We start with an 87-residue minibinder that lays its third and fourth helices, and the loop between them, against a CoA-binding protein from Acidobacteriota.

Here is the target: MTSKPTKAAVDDFLAQDVLALAGASRGGKKFGSVILRELLGKGYRVHPLHPEATELEGRTAYRALADLPEPVGGLVLVVPKPQAAALVGEAAKAGIARVWLQQGAESPEAEALAKEKGLAYVGGECLLMFLRDTGFLHRAHRWVNGVFGRLPA

And here is the starting binder: SPSPEELERVRRFIEMARELYPAERVDEFVRRLENASPEQRELILAALAYMFHLYENDDDEGEPWSGKDEMNMFARYLFDKFMRILA

Predicted starting complex, target first:
Amino acid sequence: MTSKPTKAAVDDFLAQDVLALAGASRGGKKFGSVILRELLGKGYRVHPLHPEATELEGRTAYRALADLPEPVGGLVLVVPKPQAAALVGEAAKAGIARVWLQQGAESPEAEALAKEKGLAYVGGECLLMFLRDTGFLHRAHRWVNGVFGRLPA
Amino acid sequence: SPSPEELERVRRFIEMARELYPAERVDEFVRRLENASPEQRELILAALAYMFHLYENDDDEGEPWSGKDEMNMFARYLFDKFMRILA
Repeated sequence: MTSKPTKAAVDDFLAQDVLALAGASRGGKKFGSVILRELLGKGYRVHPLHPEATELEGRTAYRALADLPEPVGGLVLVVPKPQAAALVGEAAKAGIARVWLQQGAESPEAEALAKEKGLAYVGGECLLMFLRDTGFLHRAHRWVNGVFGRLPA
Repeated sequence: SPSPEELERVRRFIEMARELYPAERVDEFVRRLENASPEQRELILAALAYMFHLYENDDDEGEPWSGKDEMNMFARYLFDKFMRILA
């Protein structure tokens, strides 16, 4: 139901050095936290949004886009569809030119709002599939053998 | 060789994938998994164990953004990665 993004729009978003992200969690277990960690590991400066947390993944977290400490080139949305659509509106108010609605967070409503407000919209794609990933096997191995341990059978 | 719990996680993951992808694509994943090297299978089992551990032990109760959509996002990511790895 939503448009497929162009390569140009994807490349433009991922070329931004400073991002905001909604959807990381205090416990680090939500997919937004996975995306946040991968972006930080690729050298992006990412400012997480969270209604309550003051720090996520070693970064100061903010309650609103208006509270961000610097302009951001894009907002990554890894939240349920209604919340993602609402944050597109907040991005427009904050002067953020680009939004990425993670695959599963996109909606015709969010796309229409982004278009109305003149924001660049990427939706329906998993951001991580576009990041250069030369160490996936090594990171997955570390997840089991080091940081999280192998789960009991 | 995989434990009964690991095999059950693979079964559940395939069930999730059938809700998210065309049947023929999921069937191809199964065929690739059956022909995978021991190293590839171990990696996939580890990744699935991690995903299901997070889901089954969600210590993020009370977080404002939660739900099936998040789990489906993770599952889609892993499915696409596994298909690349197993190609």

Helix 3 reaches the target's Trp143 and Val144, helix 4 covers its Phe31, Met129 and Phe136, and the acidic loop meets its Arg26, Lys29 and Lys30. Every structure, and every gain, loss or tie, is a computational estimate rather than a measurement.

In the first trial, lysine in place of Arg9 and histidine in place of Arg76 render the binder less potent in predicted binding. Position 9, on helix 1, has no steady contact, while position 76, on helix 4, still touches target Gln103. Nearby, binder Met73 and Phe74 lose target Phe31 and Val34, perhaps reflecting a less snug helix.

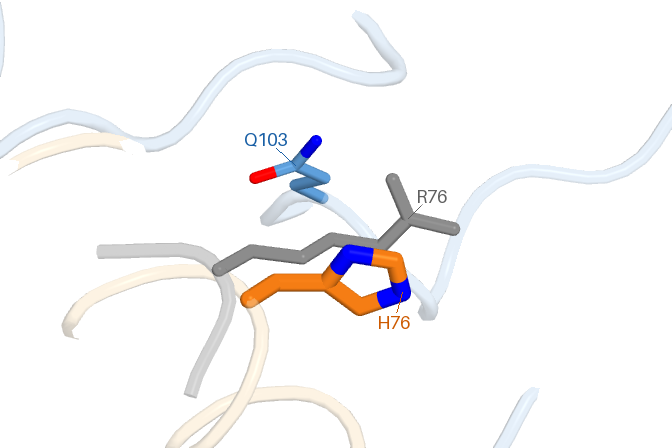
Histidine (orange) replaces Arg76 (gray) beside target Gln103 (blue). Only one of the repeated predictions is pictured each time, with dashes for its possible hydrogen bonds; the description keeps to bonds found in a majority of the models.

Next, alanine in place of Leu43 and serine in place of Tyr77 sharply lower predicted binding. No reliable pose emerges. Leu43 rested on target Leu137, and Tyr77 among target Phe31, Cys126, Leu128, Met129 and Phe136. Small side chains probably leave these greasy surfaces uncovered.

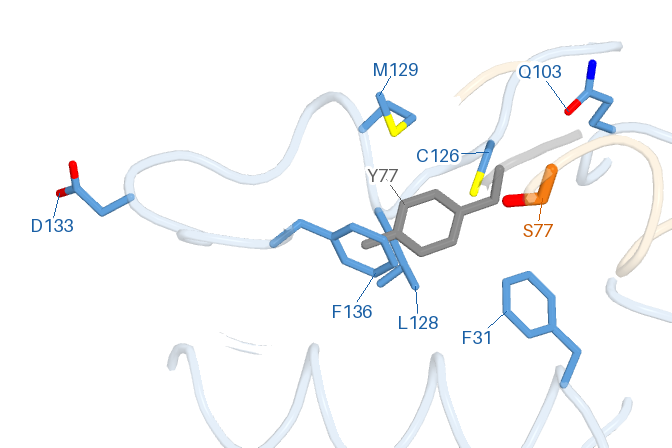
Serine replaces Tyr77 near target Phe31, Met129 and Phe136.

With phenylalanine in place of His53, glutamate in place of Asn57 and tryptophan in place of Asp60, the binder is expected to bind much as before. Phe53 reaches target Trp143 and Glu57 pairs with target Lys29, but Trp60 gives up the aspartate's hydrogen bonds. These effects may cancel, and the starting design stays.

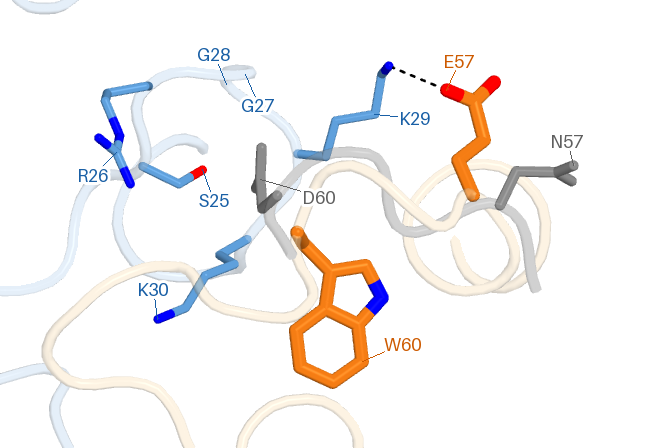
Tryptophan replaces Asp60 and glutamate replaces Asn57 along target Ser25 to Lys30.

Introduced into the current lead, aspartate in place of Glu5 and glutamate in place of both Ala49 and Arg76 produce a large predicted loss. Only Arg76 had a steady partner, target Gln103. Reversing its charge may hurt, but the variant cannot be placed well enough to tell.

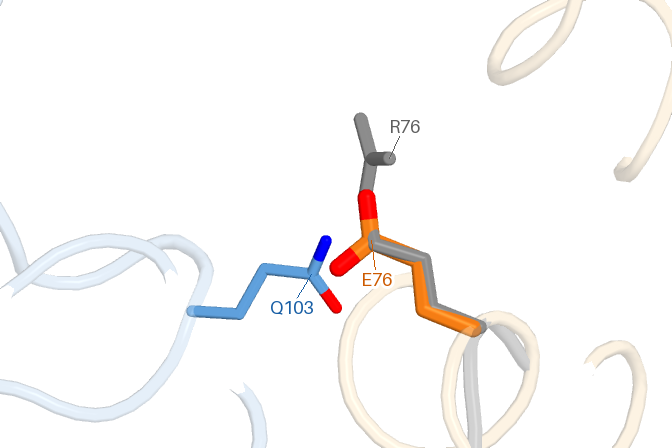
Glutamate replaces Arg76 near target Gln103, overlaid on the earlier pose.

Modelled binding with aspartate in place of Glu42 and histidine in place of Tyr77 deteriorates badly, leaving the pose uncertain. Glu42, on helix 3, only grazed target His141, so suspicion falls on position 77, where a smaller, more polar ring seems ill suited to the hydrophobic surroundings.

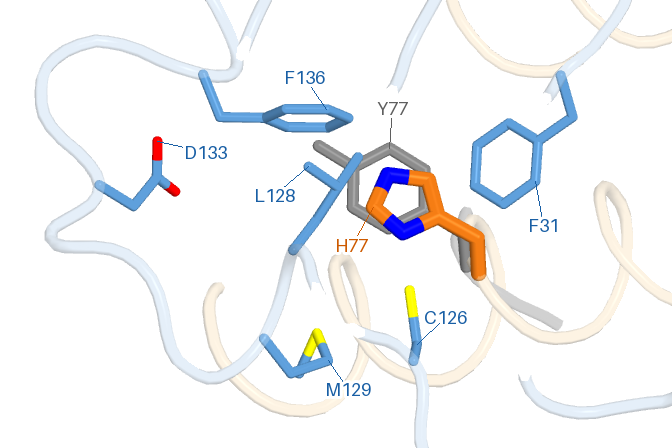
Histidine replaces Tyr77 near target Phe31, Leu128 and Phe136.

Tyrosine in place of Glu5, arginine in place of Glu42 and methionine in place of Asp69 make for a weaker predicted binder. None makes substantial contact, before or after, so the cause is unclear, although binder Asp60 loses its hydrogen bond to target Ser25.

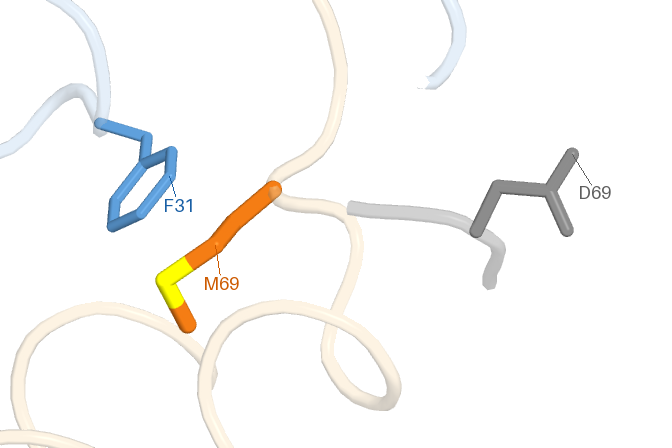
Methionine replaces Asp69 near target Phe31, with the old binder overlaid on the new pose.

Now phenylalanine in place of Leu54 and leucine in place of Ser66 greatly lower computed binding. Leu54, on helix 3, lay against target Lys29, and Ser66, in the loop, skimmed target Lys30. The added bulk may not fit, though we have no trustworthy pose to check.

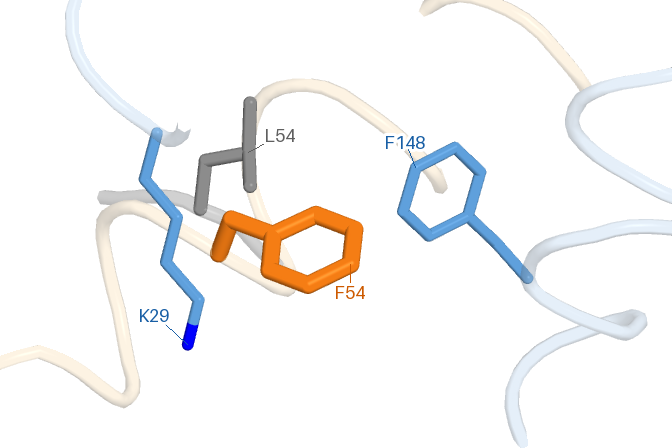
Phenylalanine replaces Leu54 near target Lys29 and Phe148, overlaid on the earlier pose.

With glutamate in place of Asp60 and leucine in place of Lys81, the binder is predicted to bind more tightly. The longer acid keeps hydrogen bonds to target Ser25 and the backbone of Gly27 and Lys29, and adds Gly28. On helix 4, Leu81 trades a salt bridge with target Asp133 for hydrophobic contact with target Leu137. Either could help, and both mutations carry forward.

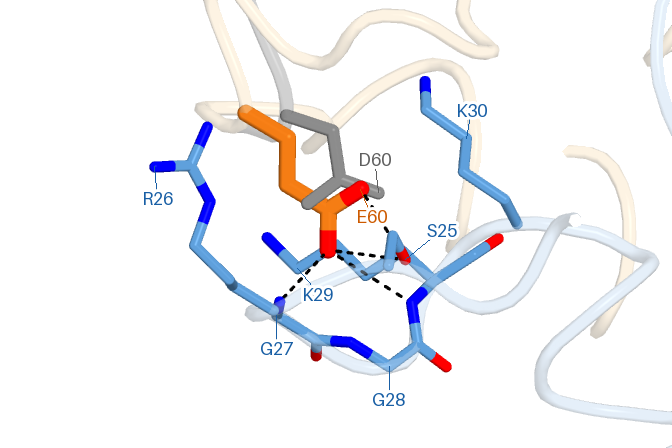
Glutamate replaces Asp60 along target Ser25 to Lys30.

Put into this new lead, glutamine in place of Ala47 and leucine in place of Ile85 produce a loss in predicted binding. Gln47 reaches target Phe148, but its helix 3 neighbour Tyr50 leaves target Phe136 and Ala140, and position 85 lets go of target Leu137. The lost packing seems to outweigh the gain.

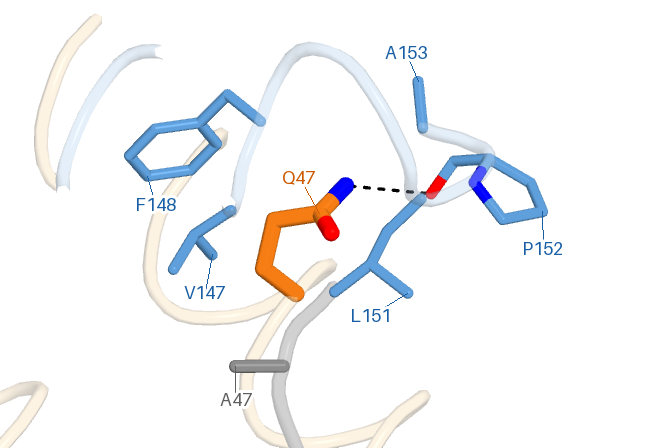
Glutamine replaces Ala47 near target Val147, Phe148 and Leu151, with the old binder overlaid.

Computed binding with tyrosine in place of His53 and aspartate in place of Glu70 improves. The larger ring keeps target Trp143 and reaches Leu151 too. The shorter acid, on helix 4, retains its hydrogen bond to the backbone of target Phe31 and now nestles against that residue. Closer packing at either site could explain this, and both mutations join the current lead.

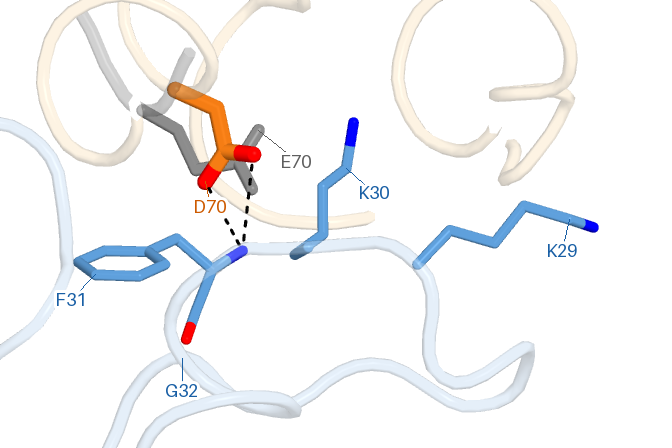
Aspartate replaces Glu70 beside target Lys30 and Phe31.

Histidine in place of Arg9 and glutamate in place of Asp58 leave predicted potency about where it was. Position 9 remains off the interface. Glu58 loses the loop's salt bridge to target Lys30, suggesting that this pairing is dispensable. Neither mutation is kept.

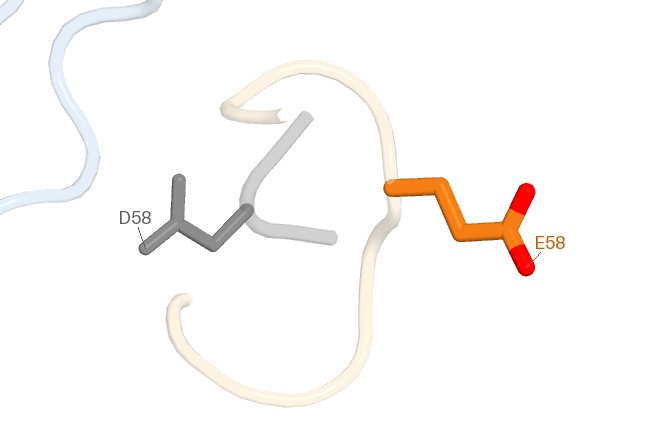
Glutamate replaces Asp58 in an overlay, with no target residue near enough to draw.

Here valine in place of Leu54 and leucine in place of Arg76 lower expected binding. They still touch target Lys29 and Gln103, respectively, so their own contacts explain little. Elsewhere, binder Tyr50 loses a hydrogen bond to target Arg37.

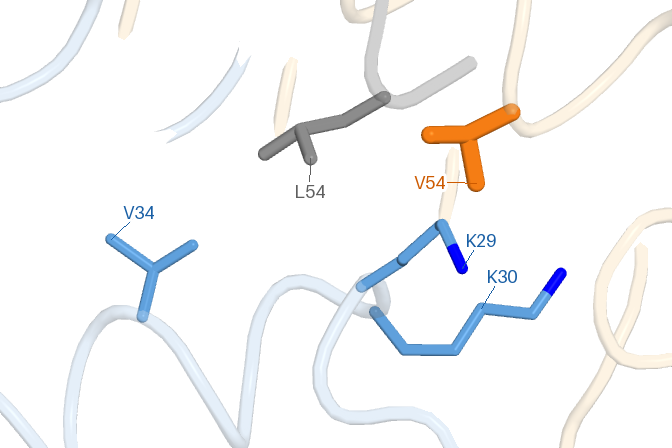
Valine replaces Leu54 near target Lys29, Lys30 and Val34.

With arginine in place of Tyr21, isoleucine in place of Ala46 and asparagine in place of Pro64, the binder is expected to hold on more tightly. Arg21, in a loop, turns a glancing contact with target Gln103 into a hydrogen bond. On helix 3, the larger Ile46 adds target Ala140 to His141 and Val144, while Asn64 settles against target Gln83. Each may contribute, and all three are kept.

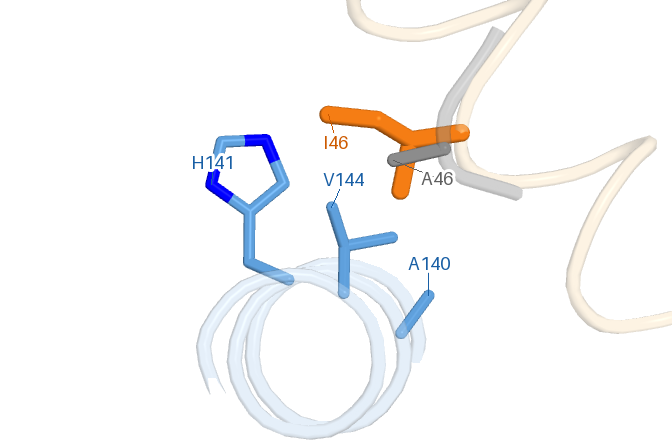
Isoleucine replaces Ala46 beside target Ala140, His141 and Val144.

Introduced into the current lead, leucine in place of Arg41 and alanine in place of Leu54 bring a loss in modelled binding. Position 41 has no steady partner. Ala54 still touches target Lys29, but binder Asn57 no longer does, so alanine may support this end of helix 3 less well.

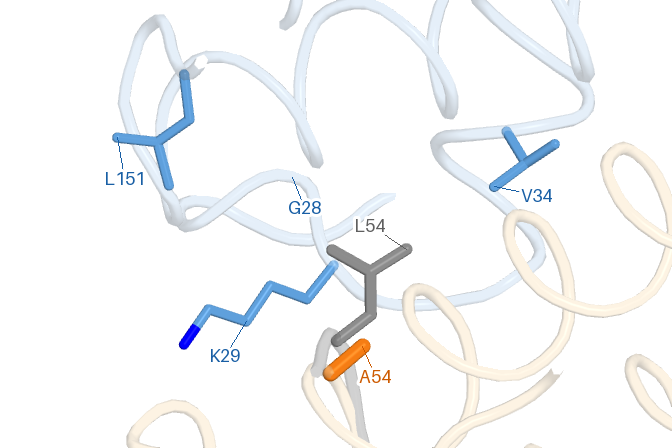
Alanine replaces Leu54 near target Lys29, Val34 and Leu151.

Predicted binding with arginine in place of Glu60 and valine in place of Ile85 deteriorates steeply, and no convincing pose remains. In the current lead, Ile85 only brushes target Leu137, whereas Glu60 forms a salt bridge with target Arg26 and a hydrogen bond with target His50. This basic patch plausibly repels arginine, which would fit the earlier tolerance of uncharged tryptophan.

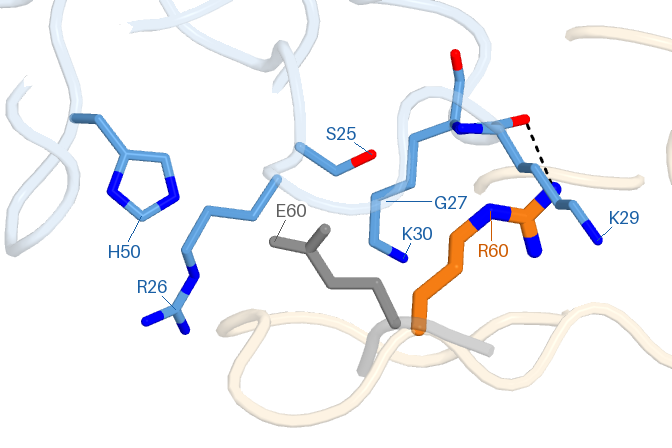
Arginine replaces Glu60 near target Arg26, Lys29, Lys30 and His50.

Proline in place of Asn64 and glycine in place of Ser66 render the binder far less potent in the prediction. Pro64 contacts target Pro51 and Gln83, and Gly66 hardly engages, while binder Ile46 loses target Ala140. Proline served in earlier leads, so glycine may be loosening the loop, but the contacts do not explain so large a drop.

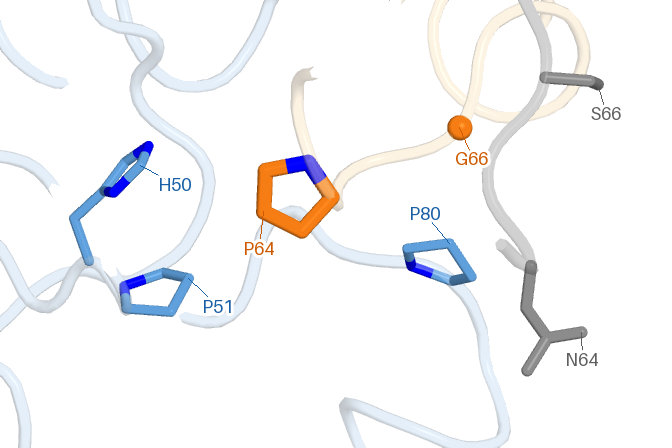
Proline replaces Asn64 and glycine replaces Ser66 near target His50, Pro51 and Pro80, with the old binder overlaid.

The best design therefore carries Arg21, Ile46, Tyr53, Glu60, Asn64, Asp70 and Leu81. Its interface is confidently modelled, and it is predicted to bind far better than the start.

Here is its sequence: SPSPEELERVRRFIEMARELRPAERVDEFVRRLENASPEQRELILIALAYMFYLYENDDEEGENWSGKDDMNMFARYLFDLFMRILA

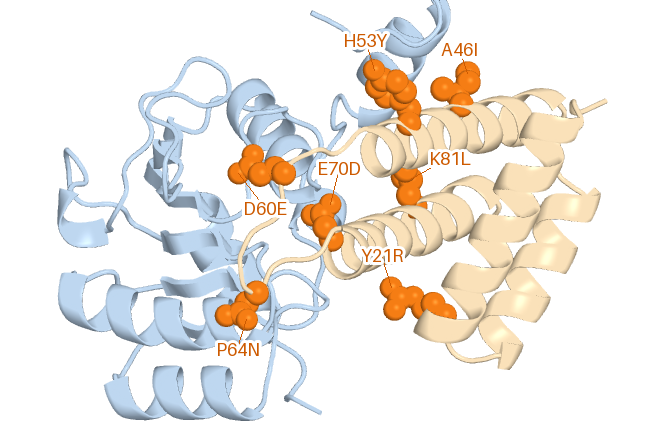
The final complex shows the target in pale blue, the binder in pale orange and the changed side chains as orange spheres.

So what does this target want? The predictions favor a hydrophobic face on helix 4, with Tyr77 flanked by Met73, Phe74 and Leu81, covering target Phe31, Met129, Phe136 and Leu137. On helix 3, they favor a branched hydrophobe at 46 and aromatic rings at 50 and 53, against target Ala140 to Val144, with leucine at 54. They also favor acids at binder positions 60 and 70 for the target's basic loop, arginines at 21 and 76 for its Gln103, and asparagine at 64 for its Gln83.

They argue against shrinking Tyr77, resizing Leu54, replacing Arg76, putting positive charge at 60, or combining proline at 64 with glycine at 66. Because every mutation came with others, each of these preferences remains an inference.